# Reviewing a minibinder against a GINS subunit domain-containing protein

The starting design was an 84-residue minibinder modelled against a GINS subunit domain-containing protein from Nitrososphaerota. Every structure and binding effect described here came from computational prediction, and none was measured.

Target sequence: MKINELLQVYTIGYGVEDVKTVINHDFKINVSNVVMTGKQGEVINMPRWIAQTLESETHAEIQEQDMGIELTQSISKENFQGEELSHLEPDFYIKVKGYMARQSEKERDKLESLLNTLIRKRLGKLIPRANSMELTADLAKKLSIEERSLYNVIHKHSTEFLEQIFGDNK

Starting binder: RRRRRLRRVIRKLIRLYKDFNLDDNLLNQLERLDSIYEDEDDDDDDYDDDDEFTEDDIEFLREAFRPLQREGGRRILREFNRAR

Folding the sequences together gives this model.
Amino acid sequence: MKINELLQVYTIGYGVEDVKTVINHDFKINVSNVVMTGKQGEVINMPRWIAQTLESETHAEIQEQDMGIELTQSISKENFQGEELSHLEPDFYIKVKGYMARQSEKERDKLESLLNTLIRKRLGKLIPRANSMELTADLAKKLSIEERSLYNVIHKHSTEFLEQIFGDNK
Amino acid sequence: RRRRRLRRVIRKLIRLYKDFNLDDNLLNQLERLDSIYEDEDDDDDDYDDDDEFTEDDIEFLREAFRPLQREGGRRILREFNRAR
């Protein structure tokens, strides 16, 4: 329906999708209808919300790609594309924010700086386009869910502003 | 794609509800939502599949996920701490 609702689905998806998780100690537990077992050092794919729950109490550690590398690569691609927007996955910012929440304060500050750099570059391309034209399917493929929402909001308000100036409303 | 993303989320929630033996009423509602997409079996690449869901459906998915996070998480941690 609305893009904000789609963002909520992607957020739930992030929580329930499997992630590689390293187990910190041997365990065998029964949770309702499931028997879960693991050995110290074993890598188990499990839903992220479970992995995060275990990690918060140091029972496990999530193993995922360093998003600092992903941000740096995304910035480089964005610079290379000149005036065109480079491609971002729909859930890119969801993944970055989830990764940042797991990092130390020092590492989080570094990631925030990289994220701000990427966002500023992409907004410089996105906003002028949103002011002048409706979001096309080809452009939408290059935007995250949040960016698609922002694009449509900007376009709507820009159009309404122009109608106020040049249009006739009762 | 968008349809596959939403249906995959629904199916994952159904599995987790069964695994954790959560609320049967919510499970039945999740299964009803999943069944809505069974008859769209043409291999369409429709980029706006999510227009078939209402705002109420999306809010329901959020409400279905919240108990899983809270109660499921507490049960897992309790069993881990007991077994350690």
């Amino acid at each position: 329906m609305k893009i904000n609702e789609l963002l909520q689905v992607y957020t739930i998806g992030y929580g329930v999708e499997d992630v590689k998780t390293v187990i910190n100690h041997d365990f065998k537990i029964n949770v309702s209808n499931v028997v879960m077992t693991g050995k110290q050092g074993e890598v188990i794919n499990m839903p992220r919300w479970i992995a995060q729950t275990l990690e918060s109490e140091t029972h496990a550690e999530i193993q995922e790609q360093d998003m600092g590398i992903e941000l740096t690569q995304s910035i480089s691609k964005e610079n290379f594309q000149g005036e065109e927007l480079s491609h971002l996955e729909p859930d890119f910012y969801i993944k970055v924010k989830g990764y940042m929440a797991r990092q130390s304060e020092k590492e989080r500050d570094k990631l925030e700086s990289l994220l701000n750099t990427l966002i500023r570059k992409r907004l410089g391309k996105l906003i002028p386009r949103a002011n002048s034209m409706e979001l096309t399917a080809d452009l939408a493929k290059k935007l995250s869910i949040e960016e698609r929402s922002l694009y449509n909001v900007i376009h709507k308000h820009s159009t309404e502003f122009l109608e106020q100036i040049f249009g006739d409303n009762k | 794609r968008r349809r596959r993303r939403l249906r995959r989320v629904i199916r994952k929630l159904i599995r987790l509800y069964k695994d954790f033996n959560l609320d049967d009423n919510l499970l039945n509602q999740l299964e009803r939502l999943d069944s809505i997409y069974e008859d769209e079996d043409d291999d369409d690449d429709d980029y706006d599949d999510d227009d078939e869901f209402t705002e109420d459906d999306i809010e329901f998915l959020r409400e279905a996920f919240r108990p899983l996070q809270r109660e499921g998480g507490r049960r897992i941690l309790r069993e881990f701490n007991r077994a350690r």

The binder made contact mainly through its first and third helices. In the first, Leu16 lay against target Val16, Phe20 met target Val31, Trp49 and Ile50, and the backbone at Lys18 and Asp19 hydrogen-bonded to target Asn33. Along the third, Phe65 covered target Ile12, Gly15, Val16 and Trp49, while Ile76, Leu77 and Phe80 reached a neighboring surface of strands and helix. Each variant was made from, and compared with, the best design so far, called the reference.

## L13N, F80L and N81Y

Binder Leu13 had grazed target Ile12 and Val16, Asn81 had no lasting contact, and Phe80 sat among target His25, Phe27, Ile29, Leu54 and His59. Predicted binding was essentially unchanged. Leu80 kept these partners except His25, suggesting that a smaller hydrophobic residue could serve. Asn13 only brushed target Ile12, and Tyr81 stayed clear.

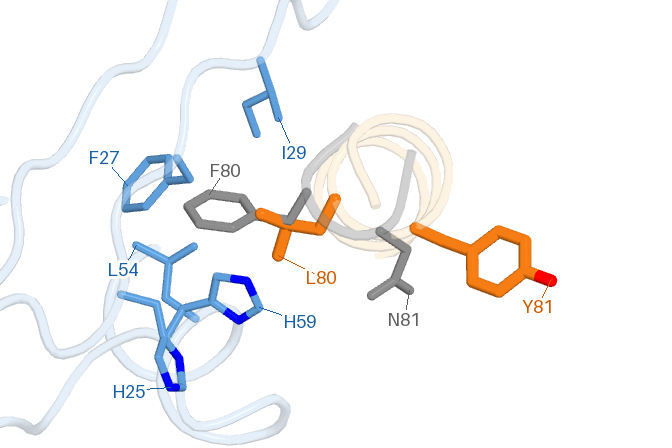
F80L and N81Y with target His25, Phe27, Ile29, Leu54 and His59; close-ups show old side chains in gray, new ones in orange and target residues in blue. Here and below, any dashes link polar atoms that lie close in one sampled model; a bond that most other predictions lack is treated as absent in the text.

## R8A and D49Y

Binder Arg8, in the first helix, had formed a salt bridge with target Glu17, while loop residue Asp49 had no stable partner. The variant was a better predicted binder and became the reference. Neither new residue held a target contact, although binder Phe20 now reached target Val34. Alanine favors helices and Tyr49 removed a charge from an acidic loop, so the benefit may have been indirect.

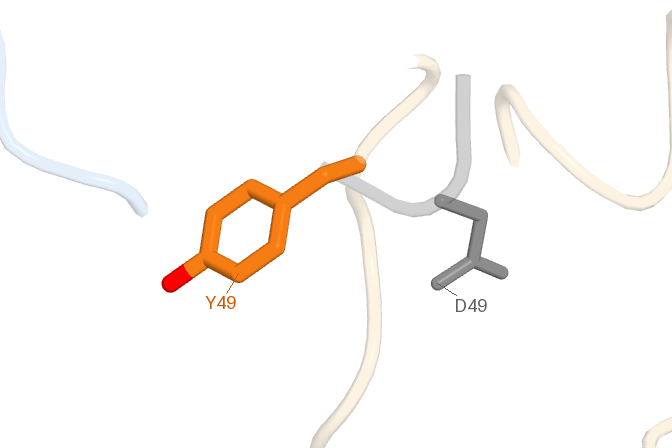
D49Y, with the old binder laid onto the new pose and no target residue near enough to draw.

## K18I, E55Q and F65R

Binder Lys18 had bonded through its backbone to target Asn33, Glu55 lay near the like-charged target Glu5, and Phe65 rested on target Ile12 and Val16. Predicted binding was reduced. Ile18 kept the backbone bond and Gln55 skimmed target Glu5, but Arg65 lost target Val16. A charge on this nonpolar patch was a plausible cause, though it was not tested alone.

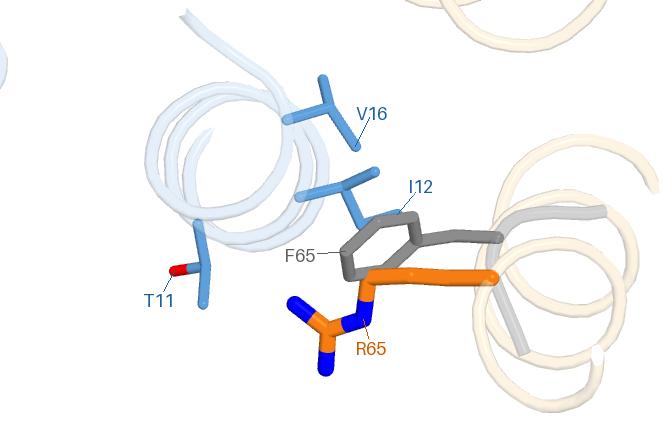
F65R beside target Thr11, Ile12 and Val16.

## L6F, L13I and R62F

Binder Leu6 had touched target Leu6 and Val9, Leu13 had grazed target Val16, and Arg62 had hydrogen-bonded to target Gln8. The model rated the variant about level with the reference. Phe6 kept only target Val9, and Ile13 remained peripheral. Phe62 gave up the hydrogen bond but lay against target Gln8 and Ile12, so gains and losses may have cancelled.

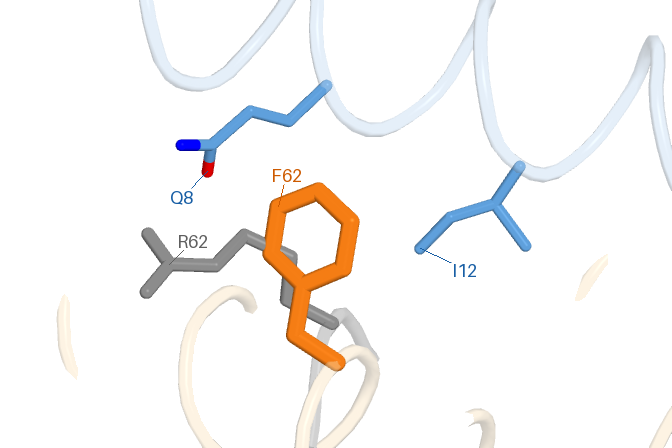
R62F with target Gln8 and Ile12.

## E55A and R62Q

These third-helix changes removed binder Glu55 from beside target Glu5 and replaced Arg62, the hydrogen-bond partner of target Gln8. Predicted binding held steady. Ala55 hardly reached the target, and Gln62 touched Gln8 without the bond. Either both charges mattered little, or relief from repulsion offset the lost bond.

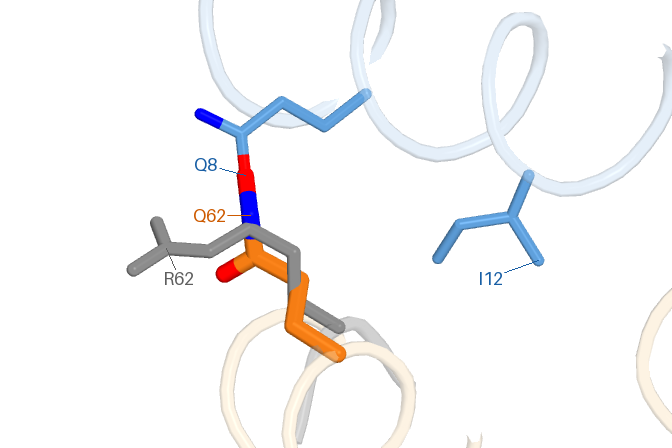
R62Q next to target Gln8 and Ile12.

## E55Y and E79M

Binder Glu55 had faced target Glu5, and Glu79 had lain across the target's strand residues Ile29 and Val31. By the model, this variant was far less likely to bind. Tyr55 leaned on target Glu5, Met79 kept only target Ile29, and binder Ile76 lost that same residue. Looser packing on the strand may have contributed, but these small shifts hardly explained so large a drop.

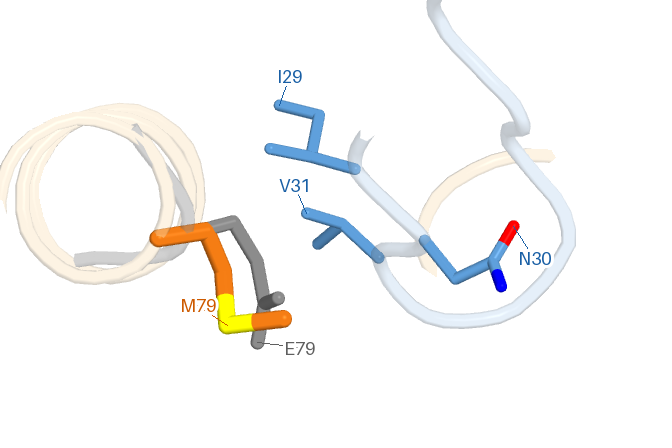
E79M alongside target Ile29, Asn30 and Val31.

## L13D and L77I

Binder Leu13 had lightly touched target Val16, and Leu77 had rested on the target's helical Thr53 and Glu57. The result was a poorer predicted binder. Ile77 kept both partners, and Asp13 met target Val16 and hydrogen-bonded to target Trp49, while binder Arg5 and Lys12 lost contacts. Desolvating a carboxylate may have cost more than the bond returned, or β-branched isoleucine may have suited the helix less.

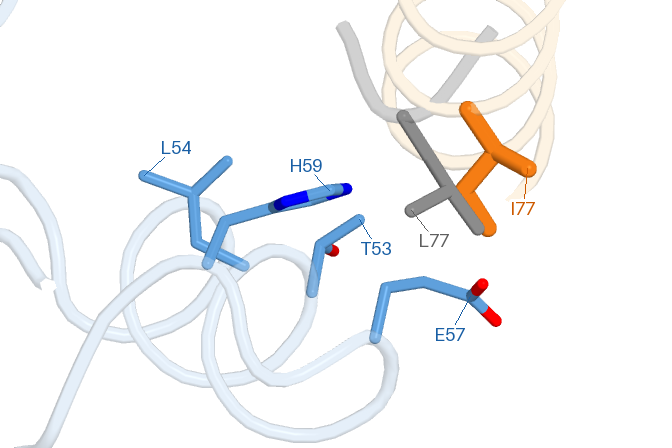
L77I with target Thr53, Leu54, Glu57 and His59.

## F65D and L77D

Binder Phe65 had covered target Ile12 and Val16, and Leu77 had met target Thr53 and Glu57. Predicted binding fell sharply, and the model could not place the binder reliably. The likely reason was that short acids replaced two hydrophobic contacts, one of them beside the negative target Glu57.

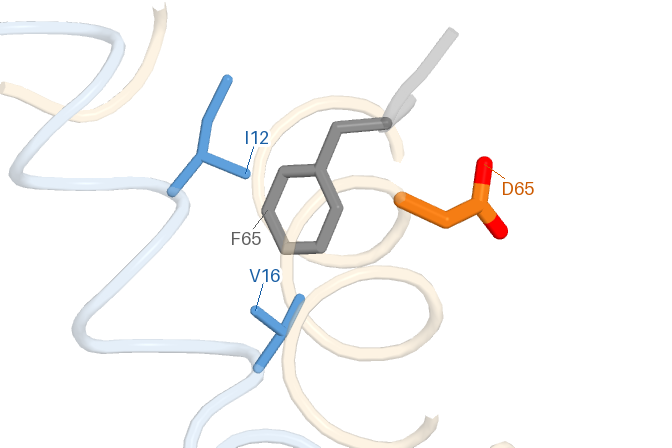
F65D with target Ile12 and Val16, the variant laid onto the earlier design's pose.

## R5I, D19E and F80Y

Binder Arg5 had touched target Tyr10 and Gly13 and formed salt bridges with target Glu17 and Asp91. Asp19 had bonded to the backbone of target Asn33 and touched Val34, while Phe80 occupied the pocket around target Phe27. The variant was a much poorer predicted binder, with no dependable pose. With three separate sites altered, the cause could not be assigned.

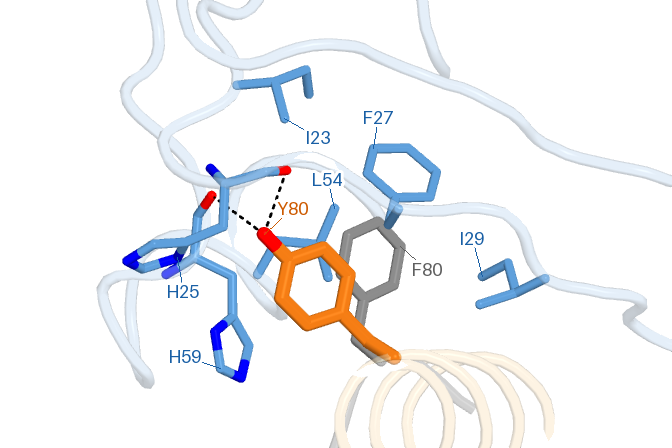
F80Y amid target Ile23, His25, Phe27, Ile29, Leu54 and His59.

## I76V and F80Y

Binder Ile76 had contacted target Ile29 and Val31, one helical turn from Phe80 in its pocket. Predicted binding was reduced. Val76 met target Val31, Met36, Ile50 and Leu54, and Tyr80 hydrogen-bonded to the backbone of target His25 and His59, but both lost target Ile29. The new bonds perhaps failed to repay burial of a hydroxyl. Since a pose survived, F80Y alone probably did not explain the previous collapse.

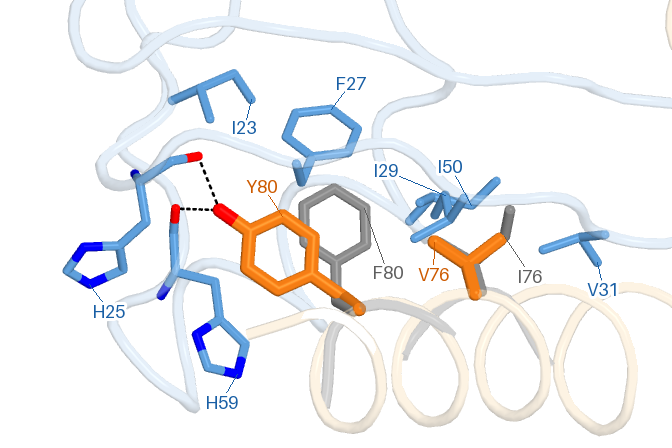
F80Y and I76V with target Ile23, His25, Phe27, Ile29, Val31, Ile50 and His59.

## R5P and R84D

Binder Arg5 had lain along target Tyr10 and Gly13, pairing with Glu17 and Asp91, and terminal Arg84 had touched target His25. The change in predicted binding was negligible. Pro5 retained only target Tyr10, and Asp84 scarcely reached His25. The salt bridges appeared dispensable, perhaps because water competes well for exposed charges.

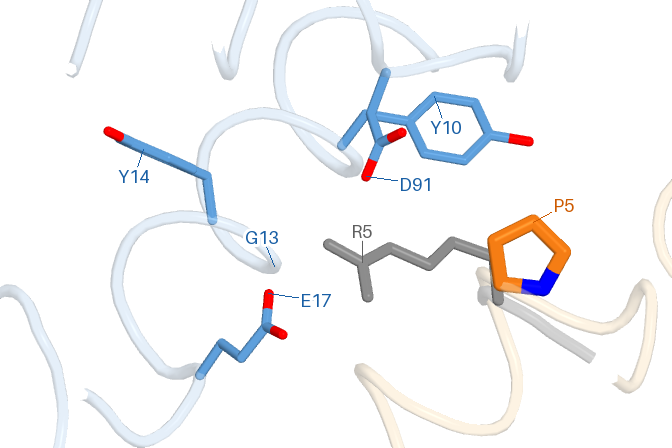
R5P near target Tyr10, Gly13, Tyr14, Glu17 and Asp91.

## L16F

Binder Leu16, in the first helix, had sat against target Val16 and Trp49. Phenylalanine improved predicted binding, and this variant became the reference. The ring kept both contacts and extended to target Pro47, while binder Ile76 gained target Met36 and Trp49. The larger aromatic probably filled this hydrophobic site better, outweighing a lost salt bridge between binder Lys12 and target Asp18.

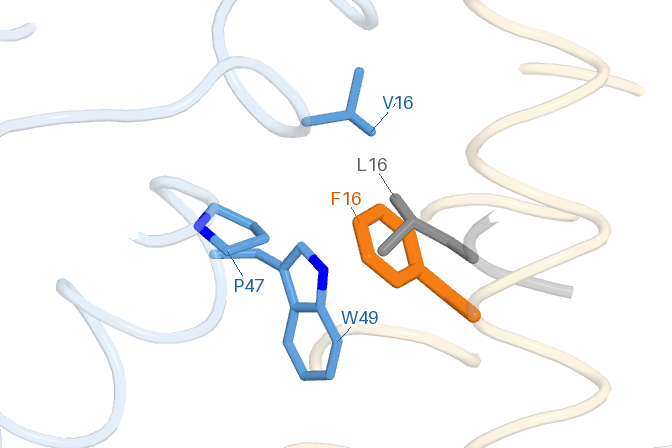
L16F with target Val16, Pro47 and Trp49.

## F80N

Binder Phe80 had been enclosed by target His25, Phe27, Ile29, Leu54 and His59. This single change left the design far less likely to bind, by the model, and no reliable pose emerged. Asparagine is close in size to the leucine tolerated earlier, so its polarity was the likely problem.

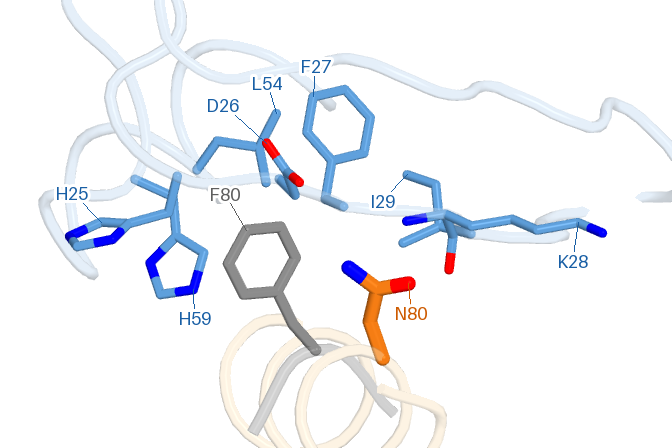
F80N with target His25, Asp26, Phe27, Lys28, Ile29, Leu54 and His59.

## F53L

Binder Phe53, in a loop, had no persistent target contact. Predicted binding stayed about the same. Leu53 was equally detached, consistent with a position outside the interface.

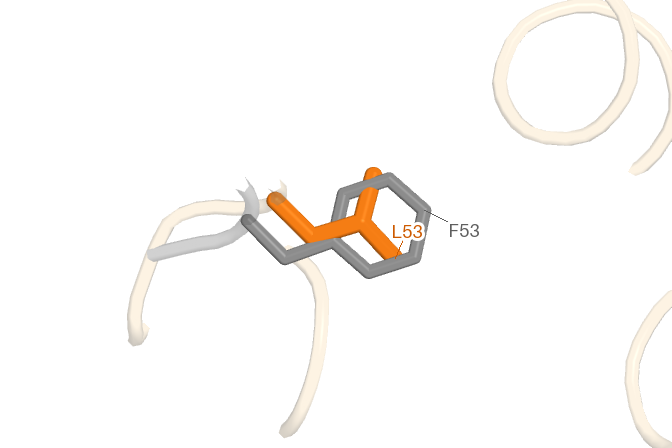
F53L, with no target residue close enough to be shown.

## I58V, L61V and R75Q

In the binder's third helix, Ile58 had touched target Glu5 and Gln8, Leu61 had brushed target Ile12, and Arg75 had hydrogen-bonded to target Ser32. Together the changes gave a better predicted binder, which was carried forward as the reference. Val58 added target Val9, Val61 and Gln75 preserved their predecessors' contacts, and binder Glu79 gained target Asn30. Smaller side chains may have let the helix settle better, though no single change could be credited.

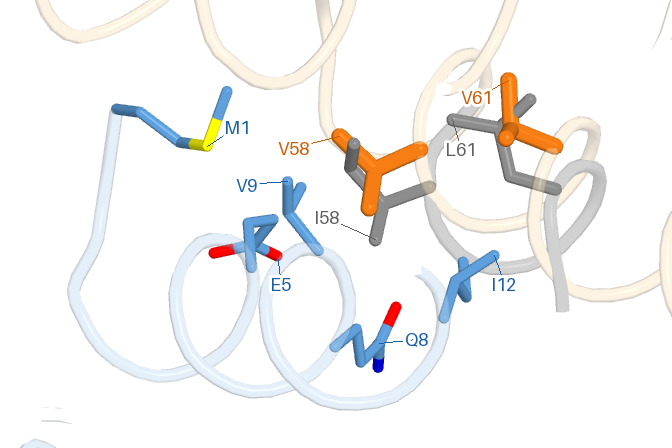
I58V and L61V with target Met1, Glu5, Gln8, Val9 and Ile12.

## R5K

Binder Arg5 now lay against target Val9 and Tyr10, hydrogen-bonding to the latter. Lysine made no real difference to predicted binding. It stayed against both residues and traded the hydrogen bond for a salt bridge with target Glu17, again suggesting a permissive position.

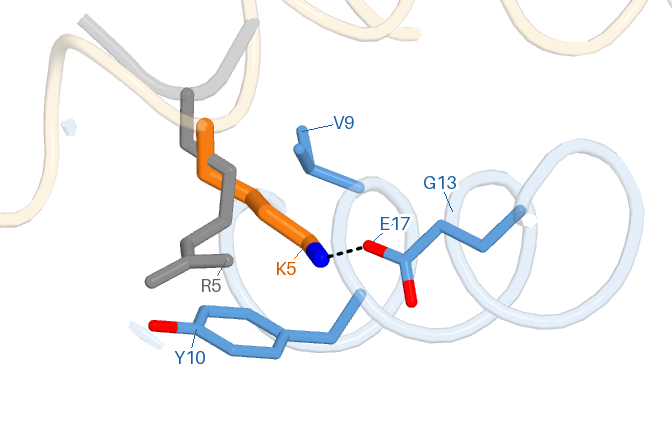
R5K beside target Val9, Tyr10, Gly13 and Glu17.

## F16Y, V58T and Q69N

Binder Phe16 had contacted target Val16, Pro47 and Trp49, Val58 had met target Glu5, Gln8 and Val9, and Gln69 had skimmed target Trp49. Predicted binding declined. Tyr16 kept its neighbors and hydrogen-bonded to the backbone of target Val16, Thr58 retained only target Glu5, and Asn69 remained marginal. Either new hydroxyl could have been costly at a site previously held by a nonpolar residue.

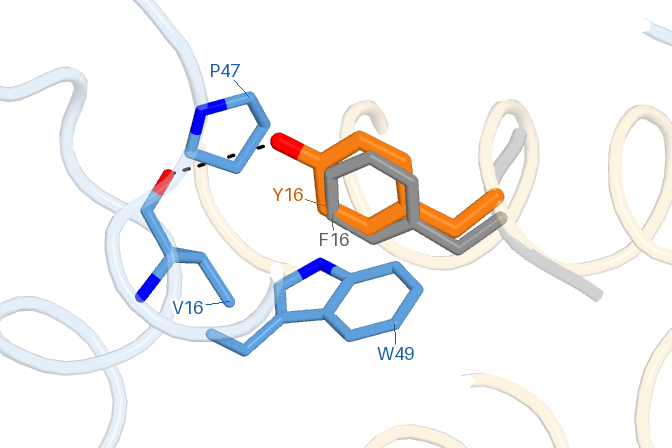
F16Y with target Val16, Pro47 and Trp49.

## D51N and E59Y

The binder's loop residue Asp51 had no regular partner, and Glu59 had just reached target Gln8. The variant was about as likely to bind as the reference, by the model. Neither new residue engaged the target, which probably explained the lack of effect.

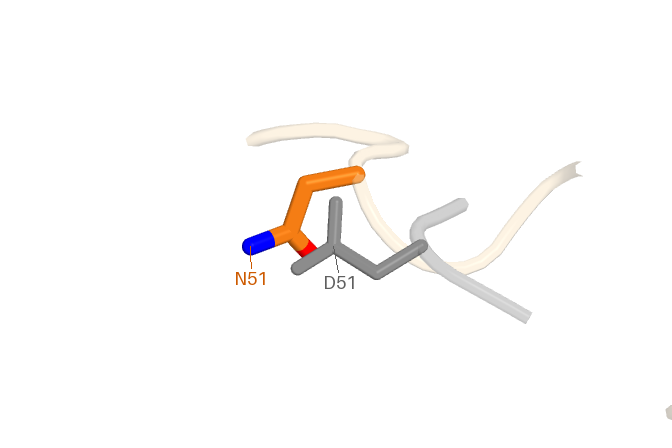
D51N, with the old binder laid onto the new pose and no target residue within drawing range.

## The resulting design

The best design carried R8A, D49Y, L16F, I58V, L61V and R75Q. It was a far better predicted binder than the start, with a confidently modelled interface.

Final binder: RRRRRLRAVIRKLIRFYKDFNLDDNLLNQLERLDSIYEDEDDDDDDYDYDDEFTEDDVEFVREAFRPLQREGGRQILREFNRAR

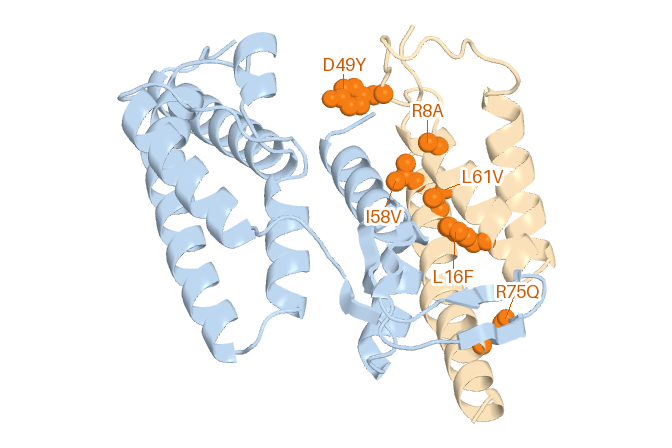
The whole final complex, with the target pale blue, the binder pale orange and side chains that differ from the start as orange spheres.

## What the predictions favor against this target

The predictions favored nonpolar coverage of the target's hydrophobic surface. The clearest evidence was for phenylalanine at binder position 16, against target Val16, Pro47 and Trp49, and for a hydrophobic residue at 80, against target Phe27, Ile29 and Leu54, where phenylalanine or leucine served. Variants with combined changes also supported keeping Phe65, Ile76, Leu77 and Glu79, and a small nonpolar residue at 58. Binder Phe20 and the backbone bonds from positions 18 and 19 to target Asn33 persisted in the best design, although their importance was never isolated.

Binder positions 5 and 62 were more forgiving, and salt bridges to target Glu17 appeared optional. The main thing to avoid was a charged or polar group at a hydrophobic contact: variants with Arg65, Asp65, Asp77 or Asn80 all had lower predicted binding, as did those with Asp13, Tyr16 or Tyr80 despite their new hydrogen bonds. The pairing of E55Y and E79M was also strongly disfavored, for reasons that remained unclear.